User: What surface does this nanobody cover on its target, a bacterial STAS/SEC14 domain-containing protein?

The target sequence: MLEILDSRDDVIAIKMSHKITGADLETTMDCLVEALAKHEIIHVFVETEAIDGIEISALPSHMARAMPLFGKLDRFGRVAVVADQAWVRLESRLESALLPNISYRAYTPEEREQALAWACGISP

The starting nanobody: QVQLQESGGGLVQAGGSLRLSCAASGSISSFDFMGWYRQAPGKQREFVAISLLDLTEYAGSVKGRFTISRDNAKNTVYLQMNSLEPEDTAVYYCNVRIGLVQYWGQGTQVTVSA

Predicted complex (target, then binder):
Amino acid sequence: MLEILDSRDDVIAIKMSHKITGADLETTMDCLVEALAKHEIIHVFVETEAIDGIEISALPSHMARAMPLFGKLDRFGRVAVVADQAWVRLESRLESALLPNISYRAYTPEEREQALAWACGISP
Amino acid sequence: QVQLQESGGGLVQAGGSLRLSCAASGSISSFDFMGWYRQAPGKQREFVAISLLDLTEYAGSVKGRFTISRDNAKNTVYLQMNSLEPEDTAVYYCNVRIGLVQYWGQGTQVTVSA
């Protein structure tokens, strides 16, 4: 399940929960492509809750659409991940170490407001 | 498929120590998650500790007392449990996560007497 959250025009804010569908992945990608068309740098706030599956049949087309973004990593400033699951937070910490050009931070649900403020550039 | 075999559980007095081991069969990468969960009688299974490469995270209730470690050459994860309390009494489960797929062991009983 995907929920688009209200945020600044240059901040993509979403919540993902339970099973992620192909439509969820398409909608997320549409938001990213649209924001990149309007802004030189975009930021991301992702909230995850009880992730327990992804529609595997959608992965090939999603990866094909996502691949060009790996050539545009300098177009991403701050990425905040708020996750209730420890494996998601640990994966985000690994990504932070592997992608030094992106400011990648992982947060617990209790830190949600702090994460949102940081992603929006309101606090350090 | 991955199969998991836990060992090292048992009965111990409060303040004591135990070391749990979990050997995994099958293909596991150092980029896959290995970890420990526990379930006390009448409660839901809860997170204890997780490892990915050199990164670790602990549940707040065990931080500073429990240490997760990993031997990737042997596909084995360990949980060193020190300063055990009666509240640590539970069945401890080994977990391996490869992408979104999870594998679980059969569990090993840990009992901490007052």

Model: It covers a helical face made of the target's A86, W87, R89, L90, E91, R93 and L94, plus a loop carrying G53 and I54. Numbering is sequential along each chain, with no antibody scheme. All structures and binding outcomes here are computed predictions, not measurements. Each candidate is compared with the incumbent, the best design so far.

User: The binder's F33, in CDR1, rests against the target's W87, L90 and E91. Would it bind better or worse after F33W?

Model: Much worse, by prediction, and the starting design stays. No reliable pose emerges. The larger indole probably does not fit against the helix.

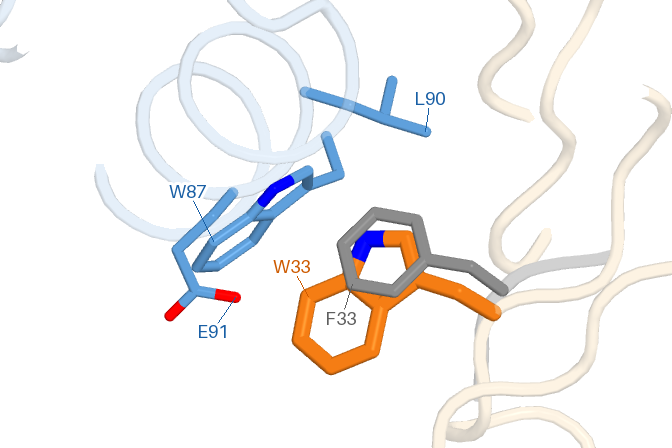
F33W beside the target's W87, L90 and E91, with the old side chain gray, the new one orange and target residues blue. Dashes in these pictures mark polar contacts in a single prediction; only those that persist from model to model count as bonds in the text.

User: In CDR2, L52 touches the target's L90 and L94. True or false: with L52F, the binder is no longer expected to bind as well as the incumbent.

Model: True, it is predicted to bind less well, so leucine stays. F52 touches the same two residues, so the contacts don't explain the drop. A flat ring may fit them less snugly.

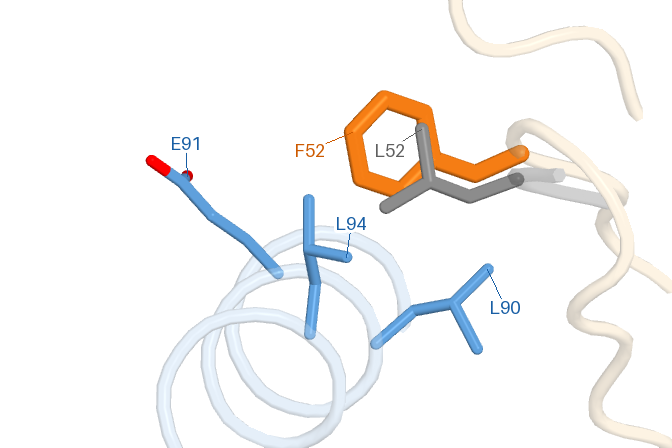
L52F with the target's L90, E91 and L94.

User: L100, in CDR3, meets the target's G53, I54 and W87. Is the binder worse after L100W?

Model: No, it is predicted to bind better, and becomes the incumbent. W100 keeps those partners and adds the target's I51 and D52, while the binder's I50 picks up A86. The broad indole likely covers more of the loop, where glycine leaves room for a ring.

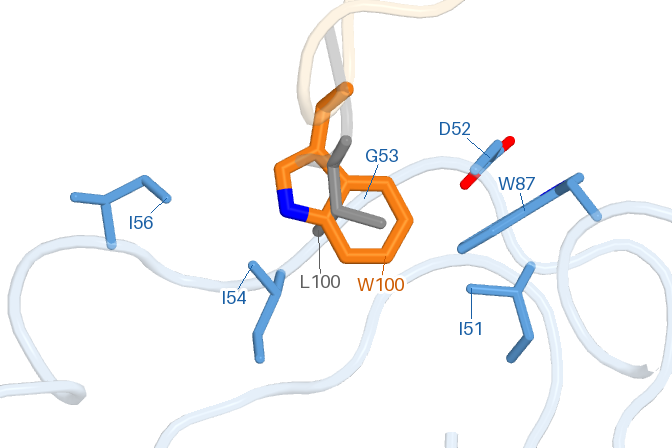
L100W with the target's I51, D52, G53, I54 and W87.

User: L55, in CDR2, lies against the target's L90, R93 and L94. Say we engineer in L55D. Gain, loss or no real change?

Model: A predicted gain, and it carries forward. D55 still touches L90 and forms a salt bridge with R93. The binder's E57, already paired with R89, now also bridges to R93 and touches L90. Position 55 gives up L94, as does the binder's L53; I50 loses A86, and T56 loses its backbone hydrogen bond to R93. Pairing two acids with the target's arginines seems to outweigh those losses.

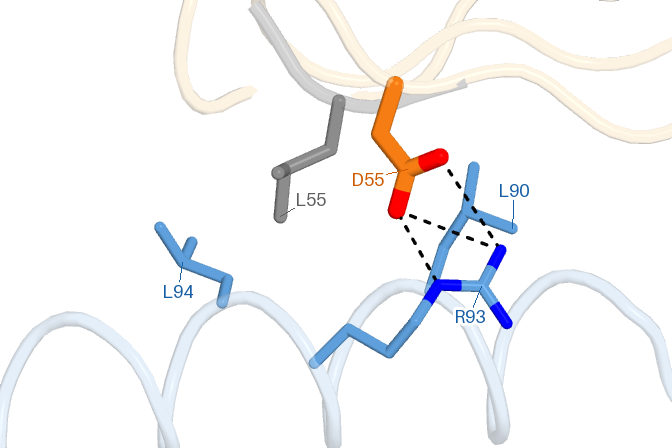
L55D with the target's L90, R93 and L94.

User: Take F33L, D55E and W100I together. F33 touches the target's W87, L90 and E91, D55 pairs with R93, and W100 spans the loop and W87. Better or worse?

Model: Far worse in the prediction, so none is kept. L33 retains its partners, but E55 touches L90 without the salt bridge, and I100 reaches only the target's I54 and I56. The lost charge pair and reduced loop coverage are both plausible causes.

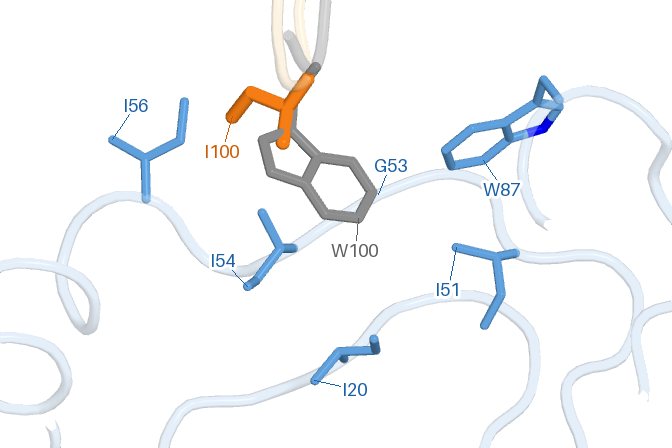
W100I with the target's I51, G53, I54, I56 and W87.

User: F33 still sits on the target's W87, L90 and E91. True or false: with F33W added to W100 and D55, the binder is expected to fall short of the incumbent.

Model: True, predicted binding is far weaker, and it is dropped. Again there is no dependable pose, suggesting that the changes elsewhere make no room for an indole here.

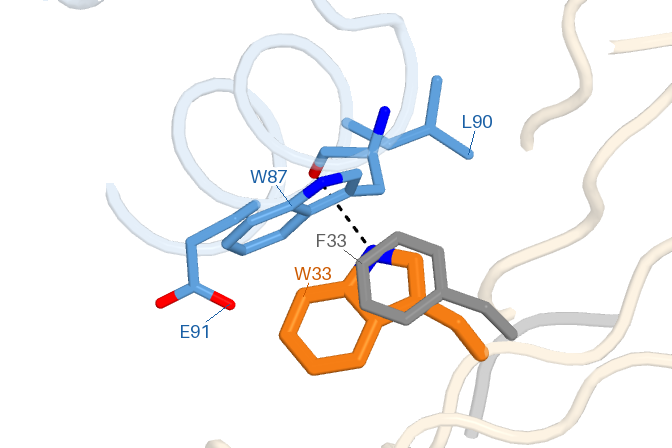
F33W with the target's W87, L90 and E91.

User: Now I28V, F33I and I50L. I28, in CDR1, has no lasting target contact, F33 has those same three partners, and I50, in CDR2, touches W87 and L90. Is this candidate worse than the incumbent?

Model: No, it is predicted to bind better, and all three carry forward. V28 makes no lasting contact either, I33 keeps the phenylalanine's partners, and L50 adds the target's A86. The two aliphatic side chains may fit more closely around W87 and L90, though no single mutation can take the credit.

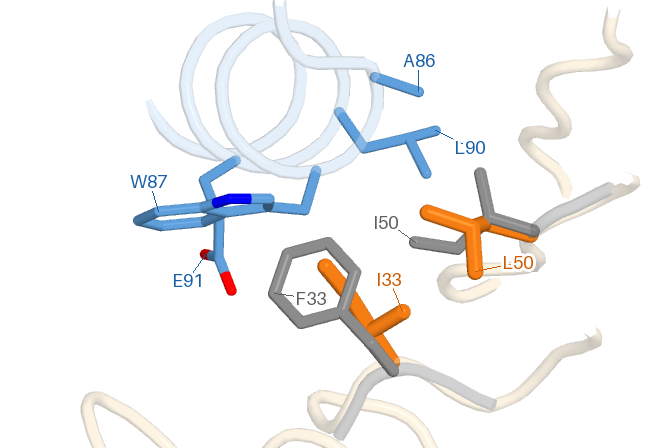
F33I and I50L with the target's A86, W87, L90 and E91.

User: The binder's L52 now touches the target's E91 as well as L90 and L94. Say we put L52F into this incumbent. Gain, loss or no real change?

Model: A large predicted loss, so leucine stays. F52 keeps all three partners, leaving the contacts uninformative. With the same direction in two backgrounds, a poor fit for the ring is a reasonable inference.

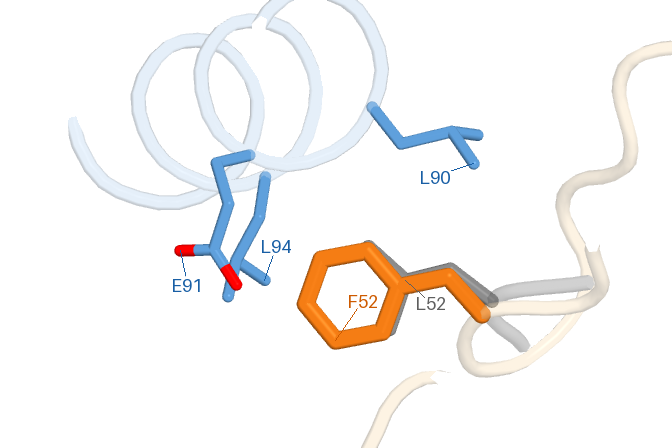
L52F beside the target's L90, E91 and L94.

User: What about L52Q, T56K and E57K, all in CDR2? L52 lies on the target's L90, E91 and L94, T56 grazes L90 and R93, and E57 touches A86 and L90 while bridging R89 and R93. Better or worse?

Model: Much worse, the prediction says, with no credible pose, and the incumbent stands. Two lysines near the target's arginines probably bring repulsion, while glutamine puts a polar group against leucines.

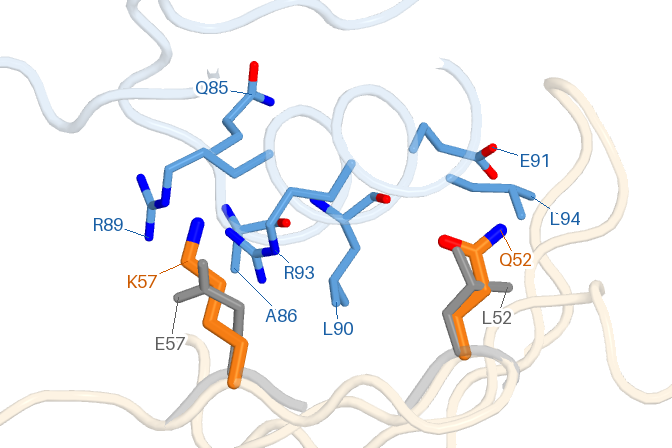
E57K and L52Q overlaid on the incumbent's pose, with the target's R89, L90, E91, R93 and L94.

User: I33 contacts the target's W87, L90 and E91, T56 only brushes the helix, and E57 pairs with both arginines. True or false: with I33F, T56I and E57F, expected binding falls below the incumbent's.

Model: True, far below in the prediction, so these are discarded. The candidate finds no convincing placement. Earlier incumbents accommodate F33, which makes the loss of E57's charge a likelier cause, though it is not isolated.

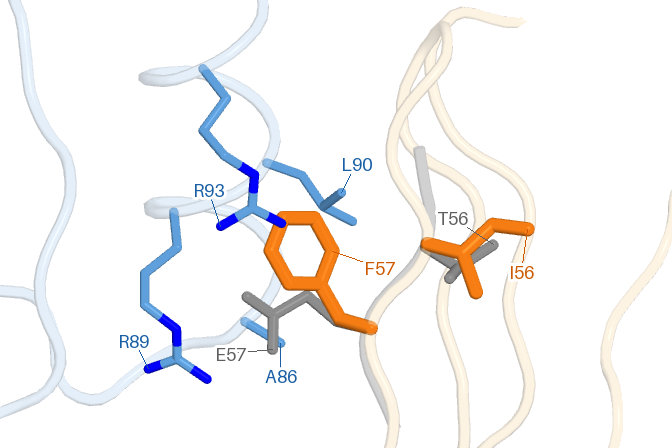
E57F and T56I overlaid on the incumbent's pose, with the target's A86, R89, L90 and R93.

User: Consider I33N, D55W and W100Y. I33 sits on the target's W87, L90 and E91, D55 bridges to R93, and W100 covers I51, G53, I54 and W87. Is the binder worse for it?

Model: Yes, it is predicted to bind far worse, and the incumbent remains. Its pose is unresolved. Asparagine is polar for a largely hydrophobic spot, tryptophan cannot make a salt bridge, and tyrosine offers a smaller ring. Any of these could contribute.

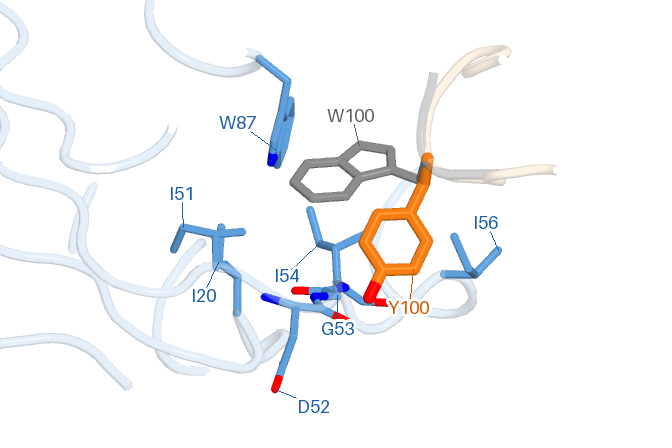
W100Y overlaid on the incumbent's pose, with the target's I51, G53, I54 and W87.

User: F31, in CDR1, touches the target's L94, L50 touches A86, W87 and L90, and D55 pairs with R93. Say we introduce F31V, L50N and D55H. Gain, loss or no real change?

Model: A large computed loss with no trustworthy pose, so nothing is kept. Valine may fall short of L94, asparagine likely suits the hydrophobic patch poorly, and histidine lacks the negative charge that complements R93.

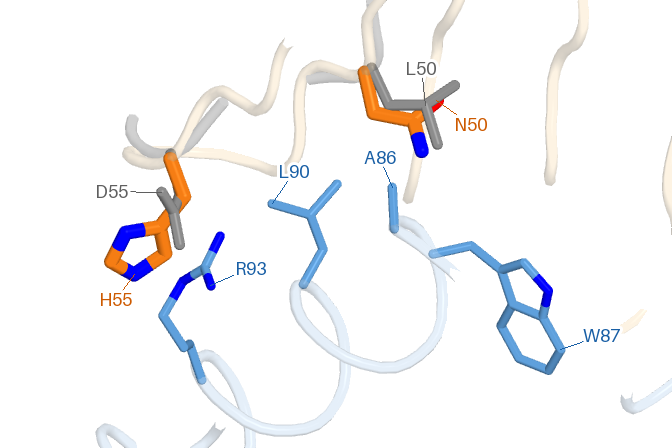
L50N and D55H overlaid on the incumbent's pose, with the target's A86, W87, L90 and R93.

User: I33 and L50 share the target's W87 and L90, and W100 covers the loop. Would binding be better or worse after I33V, L50F and W100L?

Model: Far worse, as modelled, and the incumbent holds. No clear pose forms. W100L undoes an earlier predicted gain, while a shorter residue at 33 and a bulkier one at 50 may upset the fit around W87.

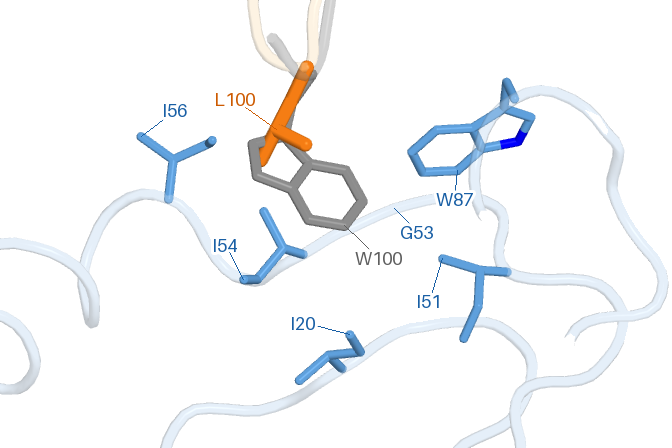
W100L overlaid on the incumbent's pose, with the target's I51, G53, I54 and W87.

User: L50 rests on the target's A86, W87 and L90, D55 pairs with R93, and E57 with R89 and R93. True or false: with L50V, D55N and E57D, the binder is no longer expected to match the incumbent.

Model: True, it is predicted to bind far less well, and is set aside. These look conservative, yet no reliable pose results. Two side chains shorten and one loses its charge, which together probably weakens both packing and arginine pairing.

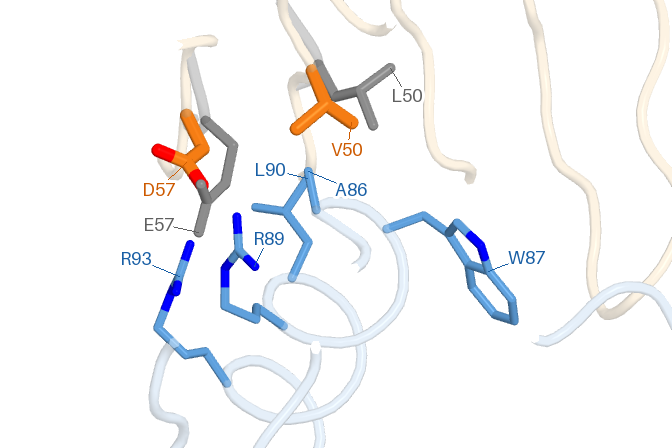
E57D and L50V overlaid on the incumbent's pose, with the target's A86, W87, R89, L90 and R93.

User: Take L50I, T56W and R97F. L50 touches the target's A86, W87 and L90, T56 skims L90 and R93, and R97, in CDR3, lies against W87. Is this candidate worse than the incumbent?

Model: Yes, far worse by prediction, so it is not kept. The binder adopts a different pose: its I50 meets the target's I56, S57 and P60, its F97 meets P60 and M63, and its W56 grazes the target's I56. Other designs hold the original site with I50, so the new aromatics are the likelier cause.

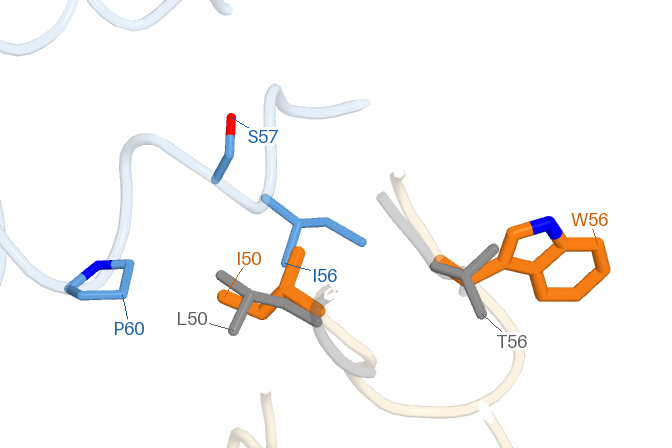
L50I and T56W, with the incumbent laid onto the candidate's pose and the target's I56, S57 and P60 drawn.

User: S30, in CDR1, has no lasting target contact, L50 touches A86, W87 and L90, and D55 touches L90 and bridges to R93. Say we make S30A, L50I and D55L. Gain, loss or no real change?

Model: A predicted loss, and the incumbent stays. A30 makes no lasting contact, and I50 keeps the leucine's partners. L55 lies against the target's L90, R93 and L94. The binder's L53 regains L94 and T56 its hydrogen bond to R93, while E57 loses L90. Giving up D55's salt bridge probably matters, consistent with L55D alone, though the other mutations may contribute.

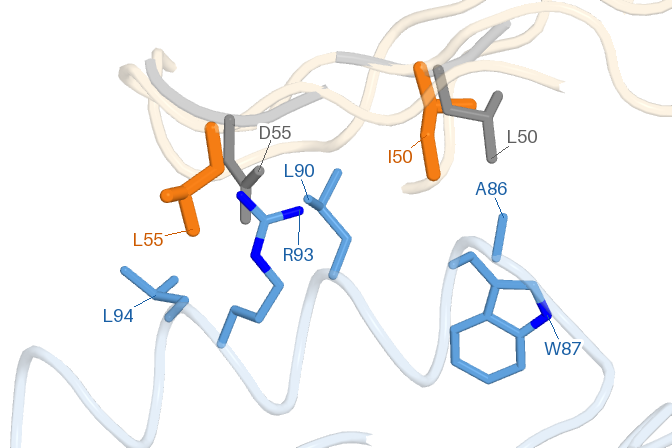
L50I and D55L with the target's A86, W87, L90, R93 and L94.

User: Which design is best overall?

Model: The one carrying I28V, F33I, I50L, L55D and L100W. It is predicted to bind far better than the start, with a confidently modelled interface.

Its sequence: QVQLQESGGGLVQAGGSLRLSCAASGSVSSFDIMGWYRQAPGKQREFVALSLLDDTEYAGSVKGRFTISRDNAKNTVYLQMNSLEPEDTAVYYCNVRIGWVQYWGQGTQVTVSA

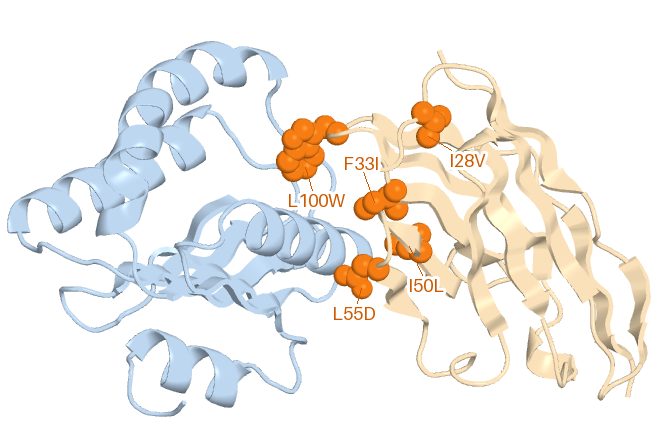
The whole final complex, with the target pale blue, the binder pale orange and side chains that differ from the start as orange spheres.

User: So what does this target want from a binder?

Model: The predictions favor medium-sized aliphatic side chains against the helix, with the binder's I33, L50 and L52 gathered around the target's W87, L90 and L94. The binder's F31 on L94, framework F47 on A86 and R97 on W87 complete that packing. They also favor acids facing the target's arginines, with D55 pairing to R93 and E57 to both R89 and R93, and a large tryptophan at 100 spanning the target's I51, G53, I54 and W87.

The clearest things to avoid are tryptophan at 33 and phenylalanine at 52, each unfavorable on its own in two backgrounds. Less certainly, since the evidence comes from combined mutations, the predictions disfavor polar residues at 33, 50 or 52, lysines near the arginines, aromatics at 56 and 97, changes to either acid's charge or length, and a smaller side chain at 100.